Side-chain changes in a nanobody against a CRP/FNR family regulator

The starting design is a 125-residue nanobody that sits with its CDR2 and framework against a group of target strands, while CDR1 and CDR3 reach neighbouring helices and loops. The target is an anaerobic regulatory protein of the CRP/FNR transcriptional regulator family from Pseudomonadota, possibly a single domain of it. All structures and outcomes here come from a prediction model, not from measurement, and real binding may differ.

Target sequence: MVVTSCFAERLAKHVPLSDAEKAALARLEENPRKMKRGGMIQRVNDTVTELFVLREGRVMSFVILPDGSRQILRVYFPGDFIGSASTIYSKAPESLVALTDVVVCPFDKHALRRLLEEYPRVAALLFLLSNAERVAMTDRLASLGRTSAKARVASFLLDMFDRLRVTDDSVSDSFDLKLTQEEIGDSIGLTSVHVNRMIRQMEQEGLISRSNGRITLHQMGRLEEIGHYTNRHKDMDLDWLPVG

Starting nanobody: DVQLVESGGGLVQPGGSLRLSCAASGRTDNIYSIGWFRQAPGKAREFVVAIYSSYYAVDAVSLEGRFTISRDNAKNTVYLQINSLRPEDTAVYYCASLHDTDDDSDDGRNRTVYWGQGTLVTVSS

In silico complex, binder last:
Amino acid sequence: MVVTSCFAERLAKHVPLSDAEKAALARLEENPRKMKRGGMIQRVNDTVTELFVLREGRVMSFVILPDGSRQILRVYFPGDFIGSASTIYSKAPESLVALTDVVVCPFDKHALRRLLEEYPRVAALLFLLSNAERVAMTDRLASLGRTSAKARVASFLLDMFDRLRVTDDSVSDSFDLKLTQEEIGDSIGLTSVHVNRMIRQMEQEGLISRSNGRITLHQMGRLEEIGHYTNRHKDMDLDWLPVG
Amino acid sequence: DVQLVESGGGLVQPGGSLRLSCAASGRTDNIYSIGWFRQAPGKAREFVVAIYSSYYAVDAVSLEGRFTISRDNAKNTVYLQINSLRPEDTAVYYCASLHDTDDDSDDGRNRTVYWGQGTLVTVSS
Repeated sequence: MVVTSCFAERLAKHVPLSDAEKAALARLEENPRKMKRGGMIQRVNDTVTELFVLREGRVMSFVILPDGSRQILRVYFPGDFIGSASTIYSKAPESLVALTDVVVCPFDKHALRRLLEEYPRVAALLFLLSNAERVAMTDRLASLGRTSAKARVASFLLDMFDRLRVTDDSVSDSFDLKLTQEEIGDSIGLTSVHVNRMIRQMEQEGLISRSNGRITLHQMGRLEEIGHYTNRHKDMDLDWLPVG
Repeated sequence: DVQLVESGGGLVQPGGSLRLSCAASGRTDNIYSIGWFRQAPGKAREFVVAIYSSYYAVDAVSLEGRFTISRDNAKNTVYLQINSLRPEDTAVYYCASLHDTDDDSDDGRNRTVYWGQGTLVTVSS
């Protein structure tokens, strides 16, 4: 079932991949592991023995600060490579937990090494995806440091929407949130009460609506203005890469 | 206000087990997280494990799942089960709860923490 590789499908959105490259990426997904919602995939300071491709569901990464506060660092979606930062460390720098029931595909650093040795163009693409992730993280830093609570919520919802759209063409203007307001707050430095207040304001303004756990984005351009948000997926320039 | 009272500490041998209890009384309706910290002699207090929302518990100090947290809502009590005790687990163990405030700022950095008085765990052969 080579066509069902979420990781290859995500990379293929950016550049064409050969059949050999697709098959090599699909080999990372050969040993799927099902985990229930709330299952810990990795704990901070664990010895790093596995990296992951997320096939189904959602995973979050987080750290616990000295006062016990939780900072959610990133939510991962199907097609994402989880643990790229862990590749250079022996101890995990962050914890990973299943936000929903998930299917993760573990592989080790030896499998990654063989992929990089055999397929230099795939190695280049993985490097560029890491750069895209770094830009997303610096956008989050600017949002946390210099934007209002309303701007943070707006940009958070837009980021989730755009990332879900990368591998799901059926997502047009709405998506399943699948996060509590506490989890949103722990991502963007707000209490759950404050998140709820901002969402209610945006509903009253006709910018979004909520129904049965789904968020619908009604005024995309206005939300982008409010959130100071840039869709980084539209701005990628990968034409300079060698053709395979 | 919240009062937290720990119990269950003591002297145990390496490889043994111990169950710590934390009884919470007073205002418990705005808890963001509740869990355990520990402070070994000469070291800073460190996070051990806590419950965040109903679905997630995080153990910051164990690779093997030796620390398990549970909550009995009927008794307003949180438990820490420590198995396969090691000498490096010797510490004063503190129960702590973090509470969101209704007078919030633009972020969650102004949470109020309540601490118990601590219970000593000594692991020695």

Numbering is sequential along each chain and follows no antibody scheme. In CDR1, Tyr32 lies against target Ser69, Glu182 and Asp186, hydrogen bonding to Asp186 and the backbone of Arg70. Framework residues Phe37 and Phe47, with Tyr52 of CDR2, surround target Ile64, Asp67 and Gly68. Further along CDR2, Tyr56 and Val58 cover a hydrophobic patch formed by target Met60, Phe62, Ile64, Val97 and Leu99. In CDR3, Asp104 and Arg111 form salt bridges with target Arg197 and Asp186, respectively. This design is the first running best.

1. The first mutant has glutamate in place of Asp59 in CDR2, with serine in place of Leu98 and tryptophan in place of Asp104 in CDR3. Judged against the running best, it is predicted to bind less well. Uncharged Trp104 only grazes target Arg197, where aspartate made a salt bridge. The smaller Ser98 gives up leucine's packing against target Gly68, and Glu59 loses a faint contact with target Arg43. Any of these losses could contribute, and the starting design is retained.

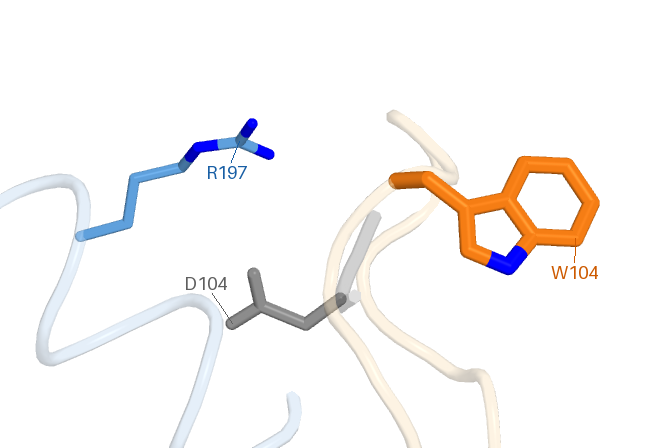
Tryptophan in place of Asp104 near target Arg197, with the old binder laid onto the new pose, the old side chain gray, the new one orange and target residues blue. In every panel, a dashed line is a polar contact in that particular model; a bond that most other predictions lack is treated as absent in the text.

2. With isoleucine in place of Tyr56 in CDR2, predicted affinity improves. Tyrosine spanned target Gly38, Met60, Val97 and Leu99, whereas isoleucine keeps only Val97 in this model. Nearby, the backbone of binder Ser54 gains a hydrogen bond to target Arg37. A compact hydrophobic side chain may let the loop settle better against the patch, although the reduced packing does not itself explain the gain. This mutant becomes the running best.

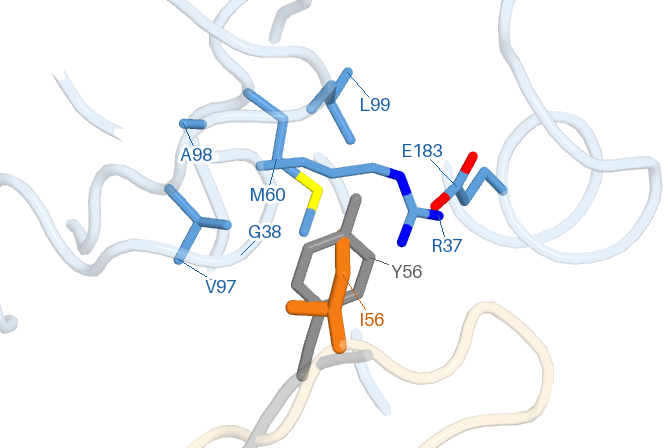
Isoleucine in place of Tyr56, with target Arg37, Gly38, Met60, Val97 and Leu99.

3. With glutamine in place of Asp107 in CDR3, modelled engagement with the target likely fades. Aspartate brushed target Arg152, His194 and the loop from Gly189 to Thr191. Glutamine hydrogen bonds to Arg152, but binder Asp104 loses its packing against target Arg197 and binder Asp106 its backbone bond to target His194. The new bonds may come at the cost of rearranging CDR3 and removing a negative charge near basic residues. Asp107 stays.

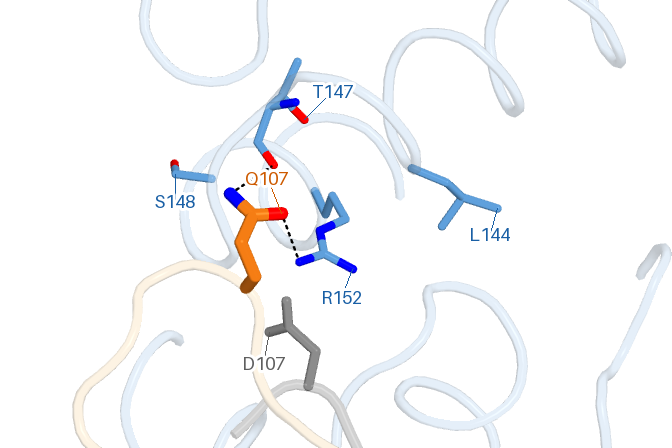
Glutamine in place of Asp107, with the old binder laid onto the new pose, near target Leu144, Thr147, Ser148 and Arg152.

4. This mutant combines isoleucine in place of Val58 in CDR2 with histidine in place of Asp106 and asparagine in place of Arg111 in CDR3. Against the running best, predicted binding is about the same. Ile58 covers target Phe62 and Ile64 just as valine did, while His106 loses the backbone bond to target His194. Asn111 trades arginine's bonds with target Ser69 and Asp186 for a hydrogen bond to Asp67. Binder Arg109 takes over the Asp186 salt bridge, which may offset the loss. None of the changes is kept.

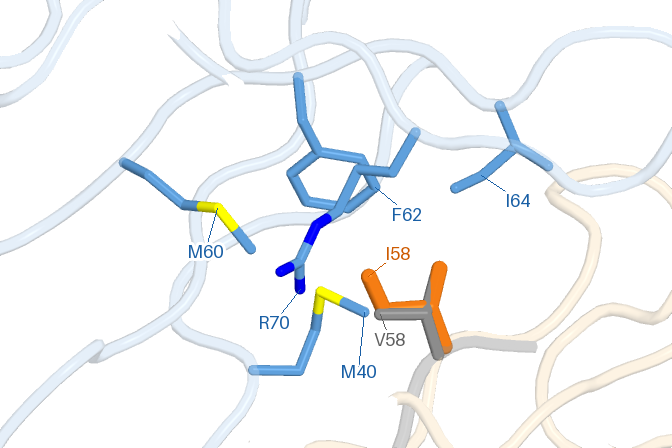
Isoleucine in place of Val58, with target Met60, Phe62, Ile64 and Arg70.

5. Alanine in place of Gly108 in CDR3 leaves computed affinity essentially unchanged. Glycine only skimmed target Thr191, whereas alanine rests against Leu190 and makes a backbone hydrogen bond with Gly189. Meanwhile, binder Tyr32 and Arg111 lose contact with target Ser69, and binder Asp106 loses its bond to target His194. Gains and losses appear to cancel, and Gly108 stays.

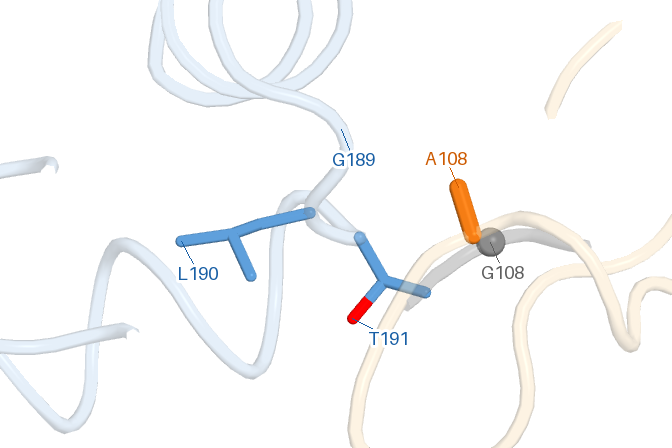
Alanine in place of Gly108, beside target Gly189, Leu190 and Thr191.

6. With glycine in place of Asp106 in CDR3, predicted engagement likely remains steady. The backbone bond at this position moves from target His194 to Thr191. Binder Gly108 gains a backbone bond to target Gly189, while binder Asp104 loses its salt bridge to target Arg197. Position 106 has bonded through its main chain, which may explain why the side chain seems dispensable. The running best is unchanged.

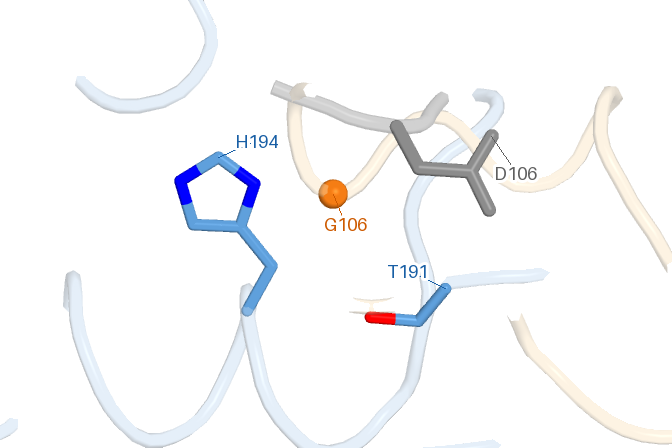
Glycine in place of Asp106, near target Thr191 and His194.

7. Judged against the running best, aspartate in place of Ser54 in CDR2 confers improved binding in the model. The backbone bond to target Arg37 and the packing against Glu183 persist, while serine's hydrogen bond to Glu183 gives way to a salt bridge with target Arg70. The new charge lies close to the target's helical Glu182 and Glu183, but attraction to the arginine apparently outweighs that repulsion. Asp54 is carried forward.

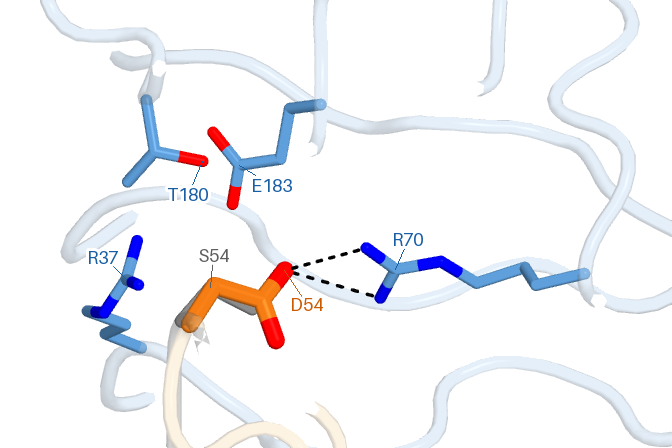
Aspartate in place of Ser54, among target Arg37, Arg70, Thr180 and Glu183.

8. This mutant has leucine in place of Ile31 in CDR1, glutamate in place of Asp54 in CDR2 and alanine in place of Gly108 in CDR3. Predicted affinity is reduced. Glu54 holds no stable contact, losing both the salt bridge to target Arg70 and the backbone bond to Arg37. Leu31 adds only a glancing contact with target Glu182, and Ala108 again meets target Leu190. Because the alanine was neutral earlier, the extra length of glutamate is a plausible cause, although it is not tested alone. All three changes are dropped.

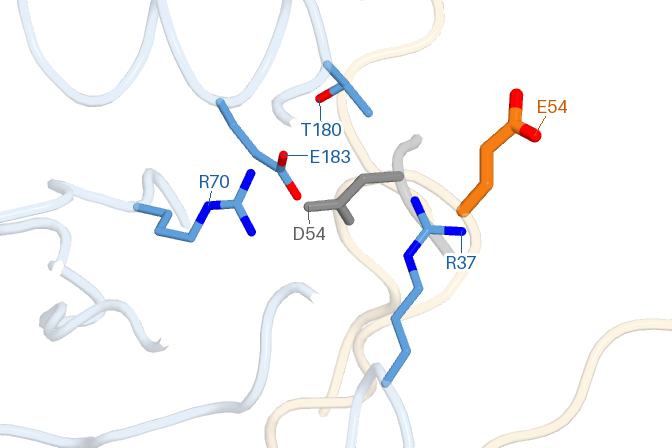
Glutamate in place of Asp54, with target Arg37, Arg70, Thr180 and Glu183.

9. With glycine in place of Tyr55 in CDR2, modelled engagement likely intensifies. Neither residue makes lasting contact with the target, so direct contacts do not explain the result. The neighbouring binder Asp54 does gain packing against target Thr180, and glycine's backbone freedom may help the loop turn between positions 54 and 56. This mutant becomes the running best.

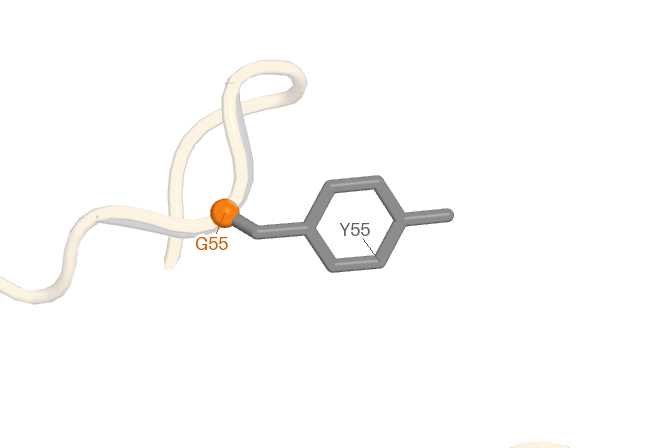
Glycine in place of Tyr55, with no target residue close enough to be drawn.

10. Leucine in place of Tyr32 in CDR1 is combined with isoleucine in place of Leu98 and histidine in place of Asp107 in CDR3. Judged against the running best, predicted binding is greatly diminished. Leu32 still touches target Glu182 but, lacking tyrosine's ring and hydroxyl, loses Ser69 and the hydrogen bonds to Asp186 and the Arg70 backbone. Asp107 had come to bond with target Thr191 and His194, whereas histidine only skirts Thr147 and Arg152. Ile98 preserves the contact with target Gly68. The losses at positions 32 and 107 are the likelier causes, and the mutant is discarded.

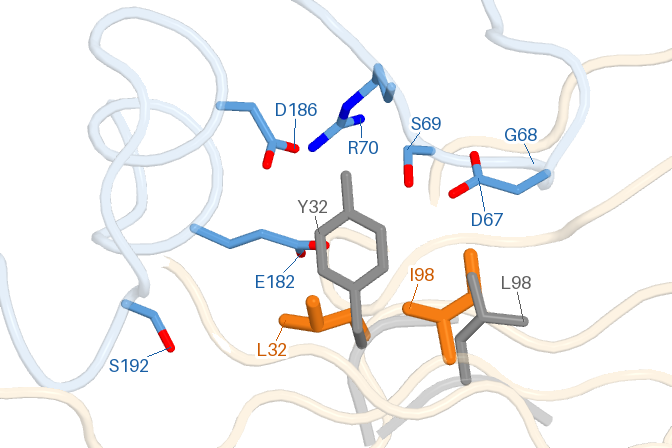
Leucine in place of Tyr32 and isoleucine in place of Leu98, with target Gly68, Ser69, Arg70, Glu182 and Asp186.

11. This mutant has tyrosine in place of Ser33 in CDR1, leucine in place of Val58 in CDR2 and arginine in place of Leu98 in CDR3. Computed affinity improves. Where serine made no stable contact, Tyr33 lies against target Gly68 and hydrogen bonds to the Asp67 backbone. Arg98 exchanges leucine's Gly68 contact for packing, a backbone hydrogen bond and a salt bridge with that same acidic loop residue, Asp67. Leu58 keeps target Phe62 and Ile64 and extends to Met60 and Arg70. Each change suits its surroundings, but their shares cannot be separated. All three are carried forward.

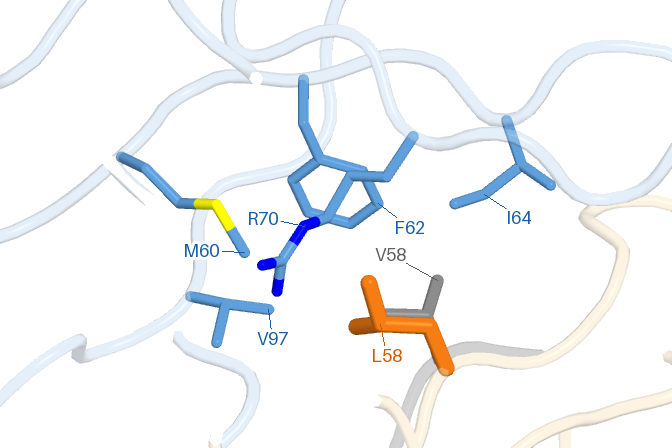
Leucine in place of Val58, with target Met60, Phe62, Ile64, Arg70 and Val97.

12. With glutamate in place of Tyr33 in CDR1, arginine in place of Tyr52 in CDR2 and glycine in place of Asp107 in CDR3, predicted engagement likely fades sharply. The model cannot place this mutant reliably, so its contacts are unknown. Tyr33 and Tyr52 had bonded to the target backbone at Asp67 and Gly68, while Asp107 made only marginal contact. Glutamate near target Asp67 and arginine near target Arg70 could both meet repulsion, though this is conjecture. The running best stands.

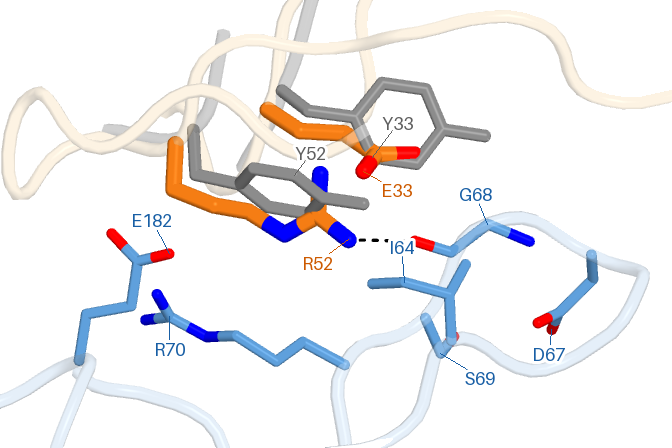
Arginine in place of Tyr52 and glutamate in place of Tyr33, with target Ile64, Asp67, Gly68, Arg70 and Glu182.

13. This mutant has leucine in place of Tyr32 and glutamine in place of Tyr33 in CDR1, with leucine in place of Tyr52 in CDR2. Against the running best, it is expected to bind far less well. Leu32 again retains only target Glu182. Gln33 bonds to the target backbone at Gly68 instead of Asp67, and Leu52 touches target Arg70 and Glu182 but loses tyrosine's bond to Gly68. Binder Ile56 also leaves target Arg37, Gly38 and Leu99. New hydrogen bonds from binder Asp100 to target Ser192 and Val193 apparently cannot make up for the missing tyrosines, and the changes are dropped.

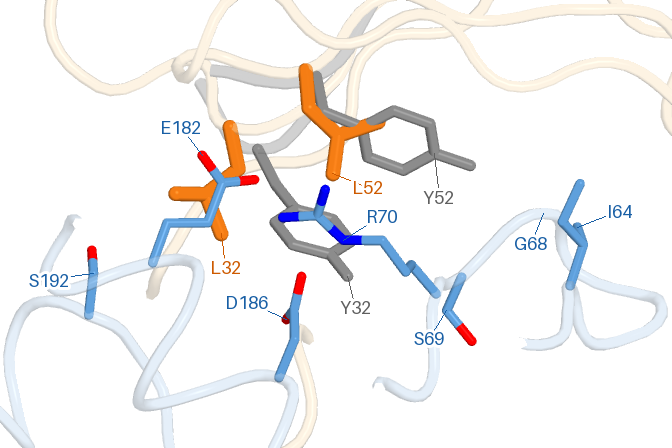
Leucine in place of both Tyr32 and Tyr52, with target Gly68, Ser69, Arg70, Glu182 and Asp186.

14. With threonine in place of Ile56 in CDR2, predicted affinity is reduced. Isoleucine now lies against target Arg37, Gly38 and Leu99, whereas threonine only brushes Arg70 and Val97. Binder Leu58 also loses target Met60. Threonine is branched like isoleucine but smaller and polar, so it probably covers this patch poorly. With the tyrosine result, this suggests a preference for a medium-sized aliphatic side chain. Ile56 stays.

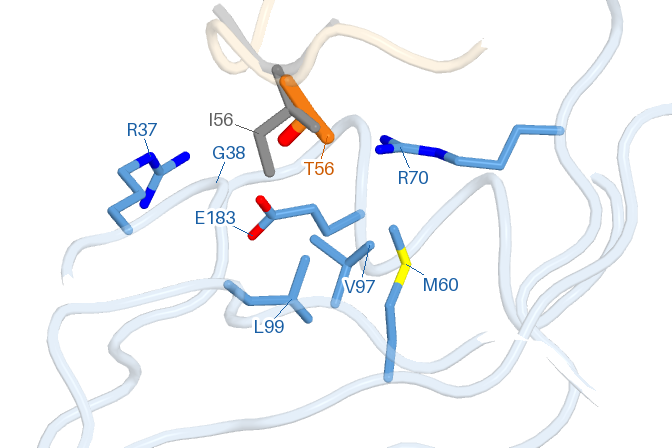
Threonine in place of Ile56, with target Arg37, Gly38, Met60, Arg70, Val97 and Leu99.

The overall best design is mutant 11, which differs from the start by Tyr33, Asp54, Gly55, Ile56, Leu58 and Arg98. It is predicted to bind far better than the starting design, and its interface is modelled with confidence.

Final nanobody: DVQLVESGGGLVQPGGSLRLSCAASGRTDNIYYIGWFRQAPGKAREFVVAIYSDGIALDAVSLEGRFTISRDNAKNTVYLQINSLRPEDTAVYYCASRHDTDDDSDDGRNRTVYWGQGTLVTVSS

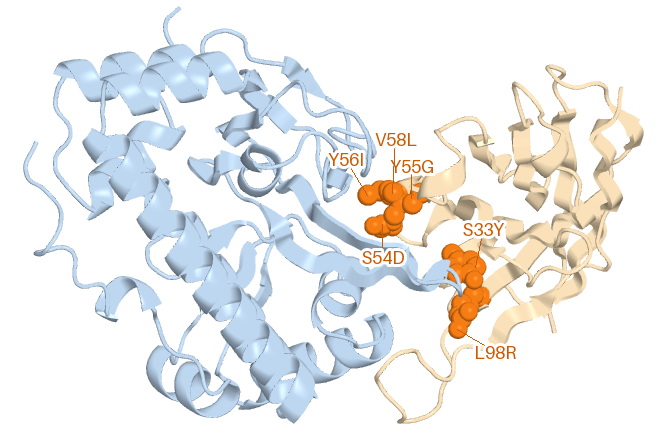
The whole final complex, with the target pale blue, the binder pale orange and the side chains that differ from the start as orange spheres.

The predictions favor a binder that encloses the target segment from Asp67 to Arg70. Tyrosines at binder positions 32, 33 and 52 pack against it and bond to its backbone, with Tyr32 also reaching target Asp186 and framework Phe37 and Phe47 in support. Charges are favored where they find a partner: a short acidic side chain at 54 for target Arg70 and, on the evidence of a combined change, arginine at 98 for target Asp67. The hydrophobic patch and its rim suit isoleucine at 56 and leucine at 58, with glycine at 55 in the adjoining loop.

The predictions argue against tyrosine or threonine at 56 and glutamine at 107. Replacing the three interface tyrosines or lengthening Asp54 also looks unfavorable, although these changes are tested only in combination. The changes at CDR3 positions 106 and 108 bring no predicted gain, and new contacts there tend to come with losses elsewhere.